The target was 2,3-bisphosphoglycerate-dependent phosphoglycerate mutase.

Target sequence: MYKLVLIRHGESTWNLENRFTGWTDVDLTDTGVAQAKQAGQLLKAEGYDFDVAYTSVLKRAIRTLWHTLDEMDRTWLPVQKCWQLNERHYGALQGLNKAETAKKFGDEQVLVWRRSYDTPPPALESTDPRSEKTDRRYAGAANQVPLTECLKDTVERVVPFWNEAIAPAIQRGERVVIAAHGNSIRALIKYLDGVSDSDIVNLNIPNGIPLVYELDASLKPLRHYYLGDAEAAAKAAAAVASQGKA

Starting minibinder sequence: SLYEYLLIMFGSADDDDDDDEIQELKREFREAAAELAKSGPDNKEPRRRFLEAAEKLAKKLFN

Structure prediction before any mutation:
């Protein structure tokens, strides 16, 4: 039995501003940093340790991992930064907030782009200054830089990378942590658990809370769970408060 | 403290991919947290609202 740990990055500045982010390289808020540190504290308290970490090439995921590892006193851990683990690219929506986007395209259309498996947002024009095609971090993969993605497109880059790099590391006995993004983690969960196209778009992944997958020798999921027991803590506290005596 | 723990766990602003119910519950949680931060020590209602908002959000996020 192997354990895989997944962490969705902490709150970013554009989460706070309610903007579509995608491949735009925005940083964590102070709350996002606190979430990343708490993830490391939870992992350390539960006796977790790792041999290698994977993350995207976007700073909000990288810095989430840095703060997590720093709390575990594991800043020396080998880290692989992989563009294949980047968030879903939001095309021409990147930088727009939900209100601006809804005014331009209508609420129903925006929902389709946010929550469908196979319908991408409008693509960036190839000349758009927001395009990442000339960003030096992608120079070795410039012909693979998208102008937009749906979740299906994200799955098509994440799953080969899992099979080529991460799965072999686990099978060699390496303990793996991945710090990444909502849709790149959904893509991996879809593959691991065999989740349907229609079900995966409804999966919620909280920011900064370690998700543990227990895997058999063939890397099939046996079970998964979140650390920290936040649901039980919130439920117990609410029950005490609602008695009217506290 | 439990207050700080829940703020860190649930205090994130809306994400692009959160469903509409999660977005509303996050807004309610942040509003309840702001009300609690403004309240005096003798007013128990903001604390109750904060803890109930945390419970609702937790049920949706982890189910």
């Amino acid at each position: 039995m192997y354990k895989l740990v997944l962490i969705r990055h902490g709150e970013s500045t554009w989460n706070l501003e309610n903007r579509f982010t995608g491949w735009t390289d925005v940083d964590l808020t102070d709350t996002g940093v606190a979430q990343a540190k708490q993830a490391g504290q939870l992992l350390k308290a539960e006796g977790y340790d790792f041999d290698v970490a994977y993350t995207s090439v976007l700073k909000r995921a990288i810095r989430t991992l840095w703060h997590t590892l720093d709390e575990m006193d594991r800043t020396w851990l080998p880290v692989q930064k992989c563009w294949q683990l980047n968030e879903r690219h939001y095309g021409a929506l990147q930088g727009l907030n939900k209100a601006e986007t809804a005014k331009k395209f209508g609420d129903e259309q925006v929902l389709v782009w946010r929550r469908s498996y196979d319908t991408p947002p409008p693509a960036l024009e190839s000349t758009d200054p927001r395009s990442e095609k000339t960003d030096r971090r992608y120079a070795g993969a410039a012909n693979q830089v998208p102008l937009t993605e749906c979740l299906k497109d994200t799955v098509e880059r994440v799953v080969p990378f899992w099979n080529e790099a991460i799965a072999p590391a686990i099978q060699r006995g390496e303990r793996v942590v991945i710090a990444a993004h909502g849709n790149s983690i959904r893509a991996l969960i879809k593959y691991l658990d065999g989740v349907s196209d229609s079900d995966i778009v409804n999966l919620n992944i909280p920011n900064g809370i370690p998700l543990v997958y227990e895997l058999d020798a063939s890397l099939k999921p046996l079970r998964h769970y979140y650390l920290g027991d936040a649901e039980a803590a919130a439920k117990a506290a609410a029950a005490v408060a609602s008695q009217g005596k506290a | 403290s439990l207050y700080e723990y829940l703020l860190i766990m649930f205090g994130s602003a809306d994400d692009d991919d959160d469903d509409d119910e999660i977005q509303e519950l996050k807004r309610e949680f942040r509003e309840a947290a702001a009300e609690l931060a403004k309240s005096g020590p003798d007013n128990k209602e903001p604390r109750r609202r904060f803890l109930e908002a945390a419970e609702k959000l937790a049920k949706k996020l982890f189910n």

All structures and binding effects described here were computed, and none was measured.

The first step combined the binder edits D18Y, L51F and L61R, and the variant was predicted to bind more weakly than the start. In the loop after helix 1, Y18 reached target N204 and I205, and its backbone hydrogen bond moved from target R114 to R115. On helix 3, F51 exchanged target A238 for V240, while R61 stayed against target P206. The binder shifted, perhaps to accommodate the rings, but no single edit could be blamed. The start remained the working design.

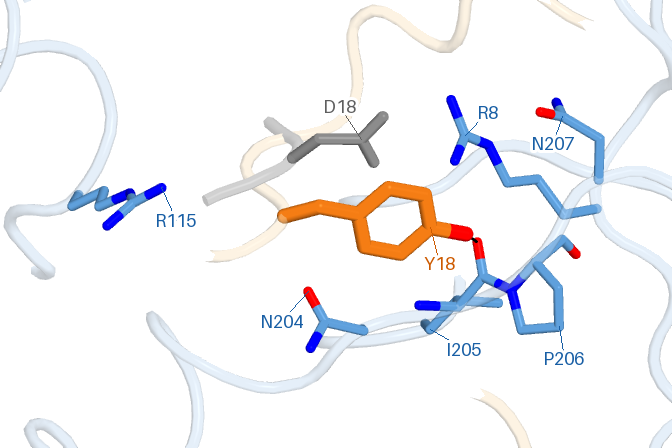
D18Y is shown near target R115, N204 and I205, with the old side chain in gray, the new one in orange and target residues in blue. Each close-up shows one of several predicted models, with close polar atoms joined by dashes; the text goes by what most predictions agree on, which may be fewer bonds.

Step two, D14P, was predicted to boost binding. This loop position had only grazed target N15 and K98, and the proline merely brushed N15. Nearby, binder S12 gained a hydrogen bond to target N207 and the backbone of binder D19 gained one to target N204, although binder D16 lost its contacts with target T21 and Y90. Proline may have helped by stiffening the loop or by thinning its crowded negative charge. D14P entered the working design.

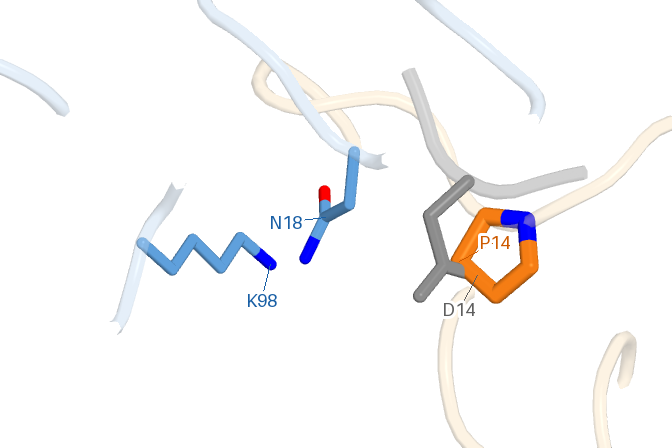
D14P is shown with target N18 and K98.

Step three tried Y5W on helix 1, which was predicted to be neutral. Tyrosine had rested against target Q38 and A233, whereas tryptophan lay against Q38 and L42 and hydrogen-bonded to Q38 through its backbone. Either ring seemed able to cover this patch, and the tyrosine stayed.

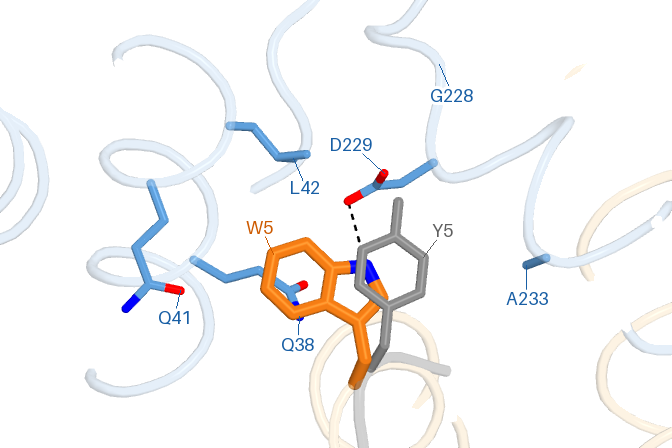
Y5W is shown among target Q38, L42, G228 and A233.

With L7K, D15S and F62L in step four, the binder was predicted to bind more tightly. Position 7 on helix 1 had no lasting target contact before or after. In the loop, S15 gave up the aspartate's salt bridge to target R8, and near the C-terminus L62 kept target Y226 but no longer reached I209 or A230. These losses did not explain the gain. Binder D17, however, now formed salt bridges with target R8 and K98 while losing its hydrogen bonds to Y90 and N183, so a less acidic loop may have settled more favorably. The edits were never separated, and all three joined the working design.

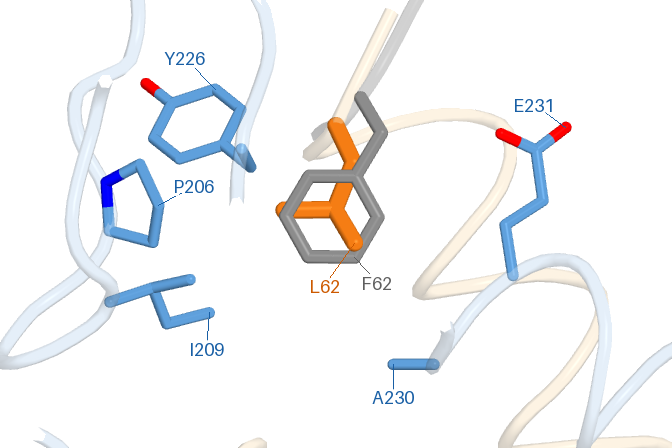
F62L is shown beside target I209, Y226 and A230.

Step five, D17W, was predicted to diminish binding sharply. The loop aspartate's salt bridges to target R8 and K98 disappeared, the indole lodged against target F20, Y90, L93, W113 and R114, and the binder changed position. Broad contact with a large ring apparently could not replace charge pairing in this basic pocket. D17 was retained.

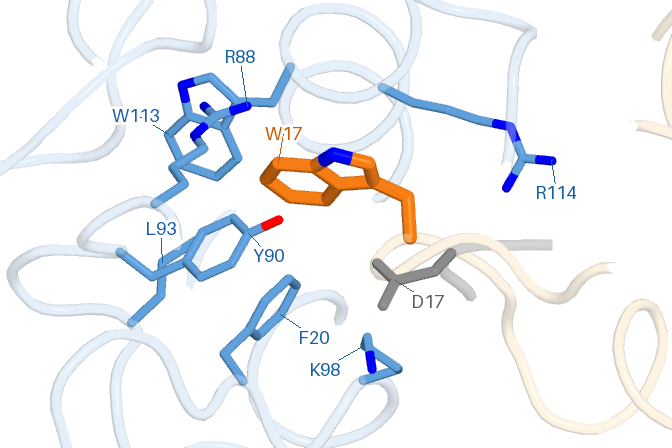
D17W is shown among target F20, Y90, K98, W113 and R114.

Step six brought together D18E, L51Y and E55A, and scored below the working design. In the loop, E18 gained a salt bridge to target R8 and moved its backbone hydrogen bond from target R115 to R114. On helix 3, position 51 went from target A237 and A238 to A237, V240 and A241, while position 55 went from target A234 and K235 to A237 and A238. This suggested that helix 3 had slid along the target's alanine-rich helix, at a cost the new salt bridge did not repay. None of the edits was kept.

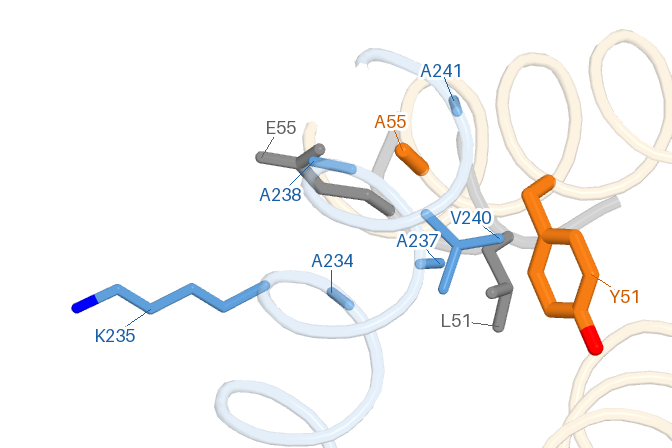
L51Y and E55A are shown along target A234, K235, A237, A238, V240 and A241.

In step seven, G11P was predicted to be severely damaging. The glycine, just past helix 1, had made only glancing contact with target E11, T31 and Q35. The variant could not be placed reliably on the target, leaving no new contacts to compare. Glycine can adopt backbone angles closed to proline, and the turn into the loop may have needed them. G11 stayed.

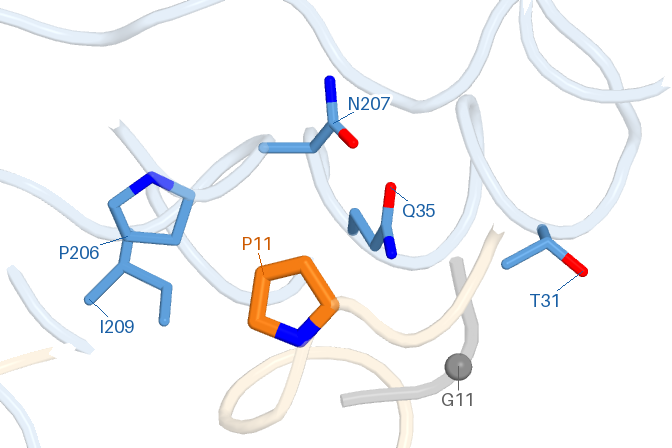
G11P is laid onto the earlier design's pose, near target T31, Q35 and N207.

Step eight tested D18E alone, and it was predicted to be tolerated. The aspartate's backbone hydrogen bond to target R115 gave way to faint contact with R114, R115 and N204, without the salt bridge seen in step six. The longer acid offered no evident advantage and was not adopted.

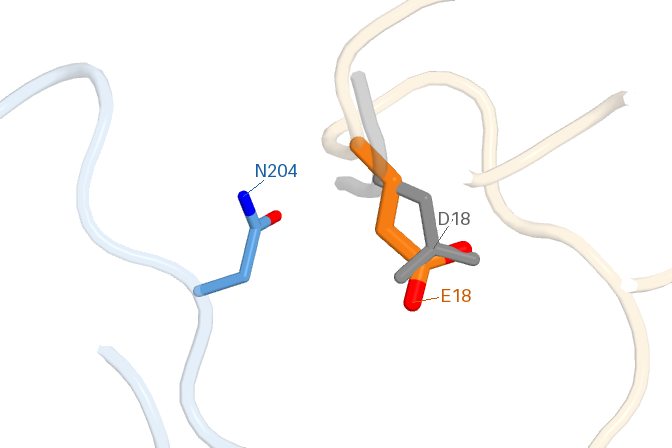
D18E is shown next to target N204.

E55A by itself, in step nine, scored level with the working design and was left out. Alanine touched target A234 and K235 just as glutamate had, so the carboxylate seemed dispensable. With D18E and E55A each neutral alone, the loss in step six pointed to L51Y or to an effect of the combination.

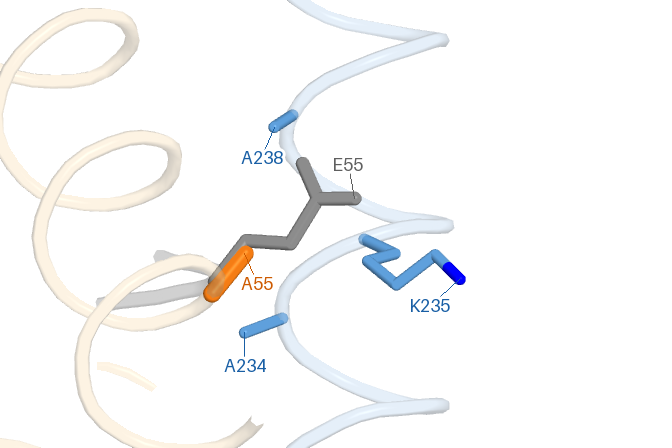
E55A is shown facing target A234, K235 and A238.

Step ten, A13Y, was predicted to leave binding about the same. Both residues lay against target L16 and hydrogen-bonded to target E11 through the backbone, an interaction that needs no particular side chain. Elsewhere in the loop, binder S15 replaced S12 as the partner of target N207, and binder D16 gained a salt bridge to target K98, with no net benefit. The alanine remained.

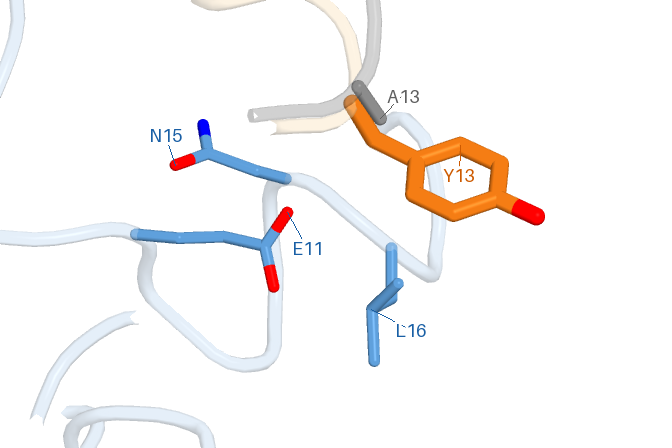
A13Y is shown with target E11, N15 and L16.

Step eleven made the helix 2 edit I22L, which was predicted to be neutral. Leucine leaned on target N204 as isoleucine had, suggesting that this contact was indifferent to where the side chain branched. The working design was unchanged.

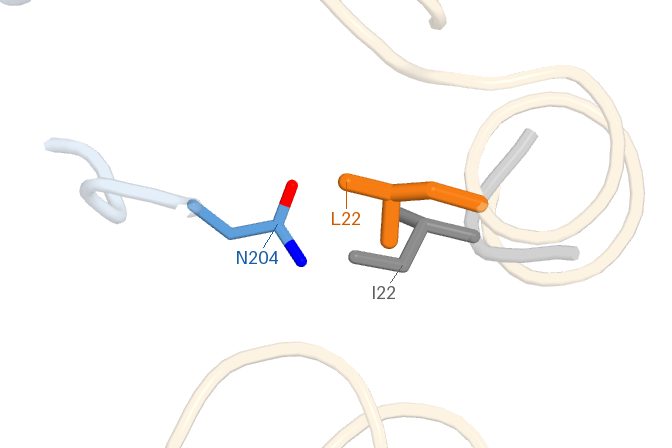
I22L is shown beside target N204.

In step twelve, D18E, L51Y and A58I together were predicted to be deleterious. The backbone of E18 bonded to target R114 instead of R115, Y51 again left target A238 for V240 and A241, and I58 on helix 3 traded target E231 for A230, A233 and A234. Binder Y5 also lost its contact with target L42 and its backbone bond to Q38. Every variant with a ring at position 51 had now scored lower, which suggested that bulk there disturbed the fit between helices, although that edit was never isolated. The set was dropped.

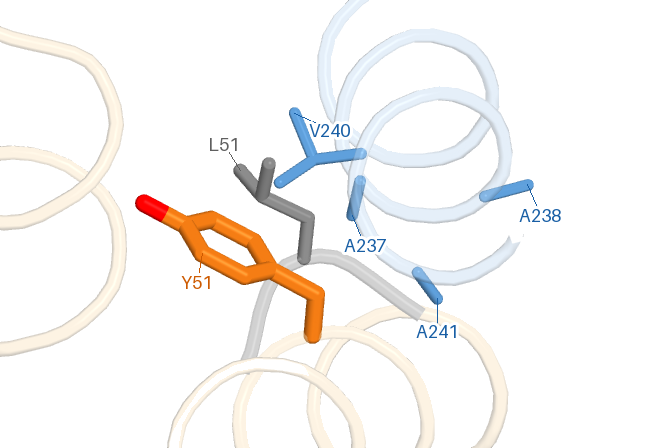
L51Y is shown against target A237, A238, V240 and A241.

Step thirteen, N63S, was predicted to be tolerated. The binder's last residue lost its hydrogen bond to target E231, and serine found no stable partner. A bond at a mobile chain end was probably worth little. The edit was not carried forward.

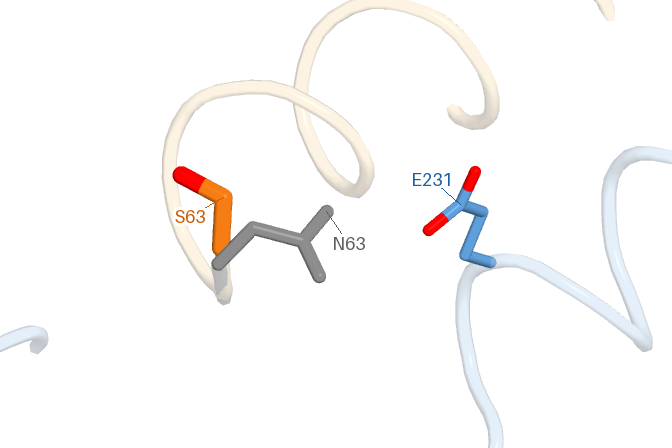
N63S is shown near target E231.

Step fourteen introduced R48Q on helix 3 and scored about even with the working design. Arginine had rested on target A241, while glutamine hydrogen-bonded to the backbone of target A238 and S242. One peripheral interaction seemed to substitute for another, and R48 stayed.

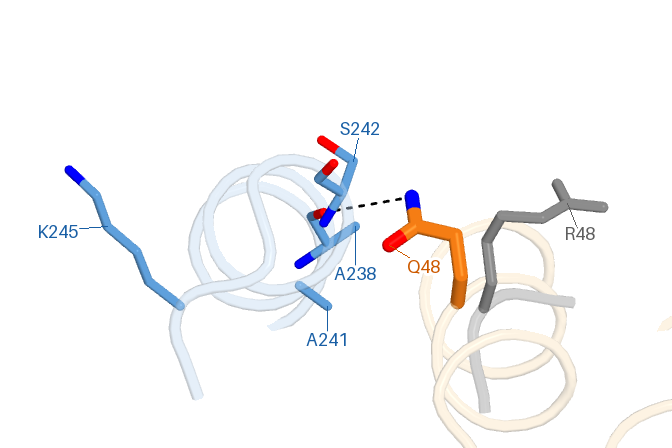
R48Q is shown with target A238, A241, S242 and K245.

D16E, in step fifteen, was predicted to be neutral. The longer loop residue kept the contact with target K98 and the backbone bond to R114, lost the backbone bond to target N18, and reached F20. With the charge preserved, the site apparently had room for an extra methylene. The working design kept D16.

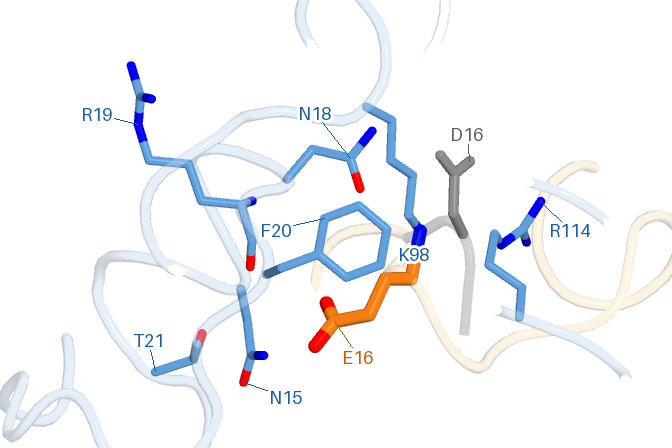
D16E is shown among target N18, F20, K98 and R114.

Step sixteen combined L2N, F10Y and D19E, and was predicted to diminish binding. On helix 1, N2 lost leucine's slight contact with target A233 and A237, and Y10 only skimmed target I209 and A230, where phenylalanine had sat against A230. In the loop, E19 swapped marginal contact with target R115 and N204 for equally marginal contact with N202. Binder Y5 also lost its hydrogen bond to target G228. Added polarity facing the target's alanines was a plausible cause, though the effects could not be separated. All three were discarded.

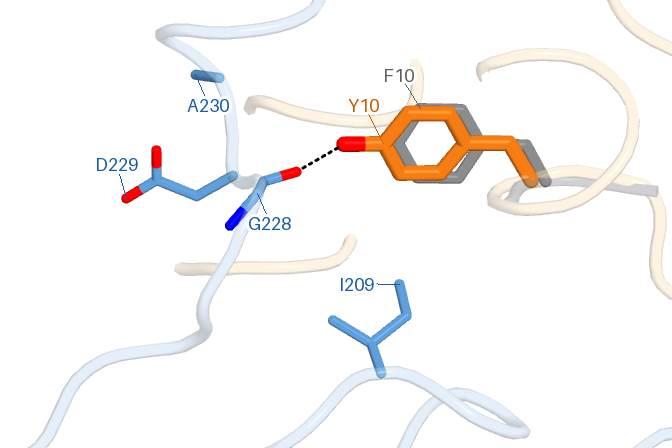
F10Y is shown beside target I209, G228 and A230.

With I8L, M9W and L62I in step seventeen, the binder was predicted to bind far more weakly. On helix 1, L8 kept its backbone bond to target Q35 but no longer nestled against that residue, and W9 added target Q38 and L42 to methionine's partners, I209 and A230. I62 still met target Y226. Binder Y5 lost its contact with target L42 and its backbone bond to Q38, so the indole may have crowded its neighbor, though the other edits could have contributed. The working design stood.

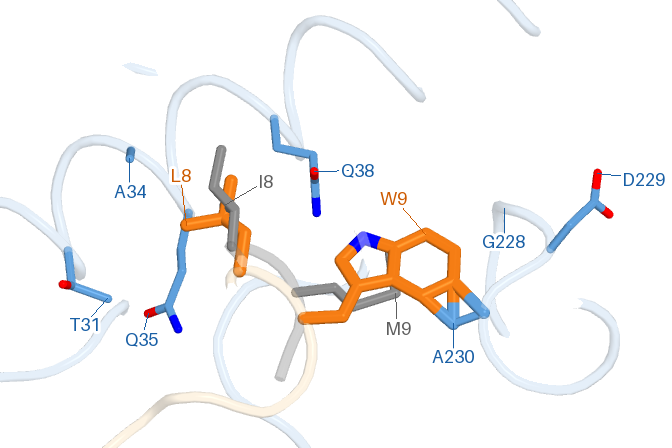
M9W and I8L are shown with target A34, Q35, Q38 and A230.

Step eighteen joined Y5W, S12D and A58E, a set predicted to be neutral. W5 lost the tyrosine's hydrogen bond to target G228 but spread onto Q41, A233, A236 and A237. In the loop, D12 kept the bond to target Q35, lost the one to N207 and touched E11, while on helix 3, E58 met target D229 instead of E231. Binder M9 and F10 both came away from target A230. Gains and losses may have cancelled, and the edits were not taken up.

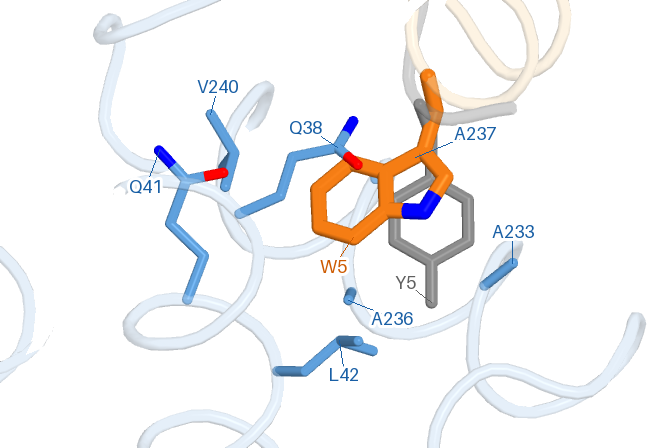
Y5W is shown among target Q38, Q41, L42, A233, A236 and A237.

The best design overall was the one from step four, carrying L7K, D14P, D15S and F62L. It was predicted to bind far more tightly than the start, and its interface was modelled with confidence.

Final sequence: SLYEYLKIMFGSAPSDDDDDEIQELKREFREAAAELAKSGPDNKEPRRRFLEAAEKLAKKLLN

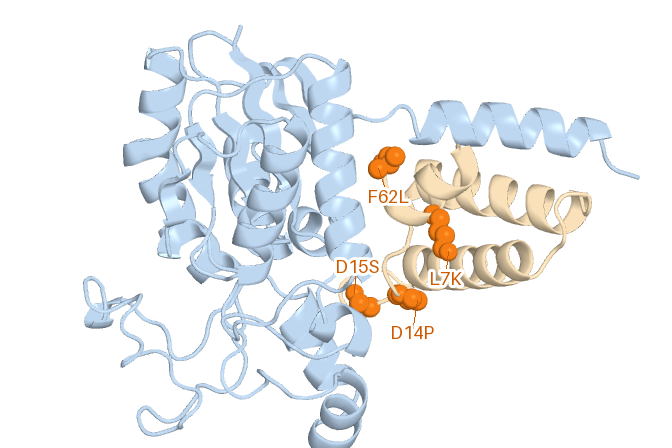
The whole final complex is shown with the target in pale blue, the binder in pale orange and the side chains that differ from the start as orange spheres.

Taken together, the predictions favored a binder whose loop placed an aspartate at position 17 within reach of target R8 and K98, supported by backbone hydrogen bonds from binder positions 13, 16 and 18. That loop did best with glycine at 11 and proline at 14, and serine at 15 was part of a beneficial set with lysine at 7 and leucine at 62. On helix 1, the predictions favored an aromatic residue at 5 against target Q38 and L42, with nonpolar I8, M9 and F10 covering the surface from target A34 and Q35 across to I209 and A230. On helix 3, they favored leucine at 51 against target A237 and A238.

Binder positions 13, 16, 18, 22, 48, 55 and 63 each accepted a single edit without predicted gain or loss. The clearest things to avoid were proline at 11 and tryptophan in place of the acid at 17. Evidence from combined edits alone also argued against aromatic rings at 51, added bulk at 9 and more polar side chains at 2 and 10.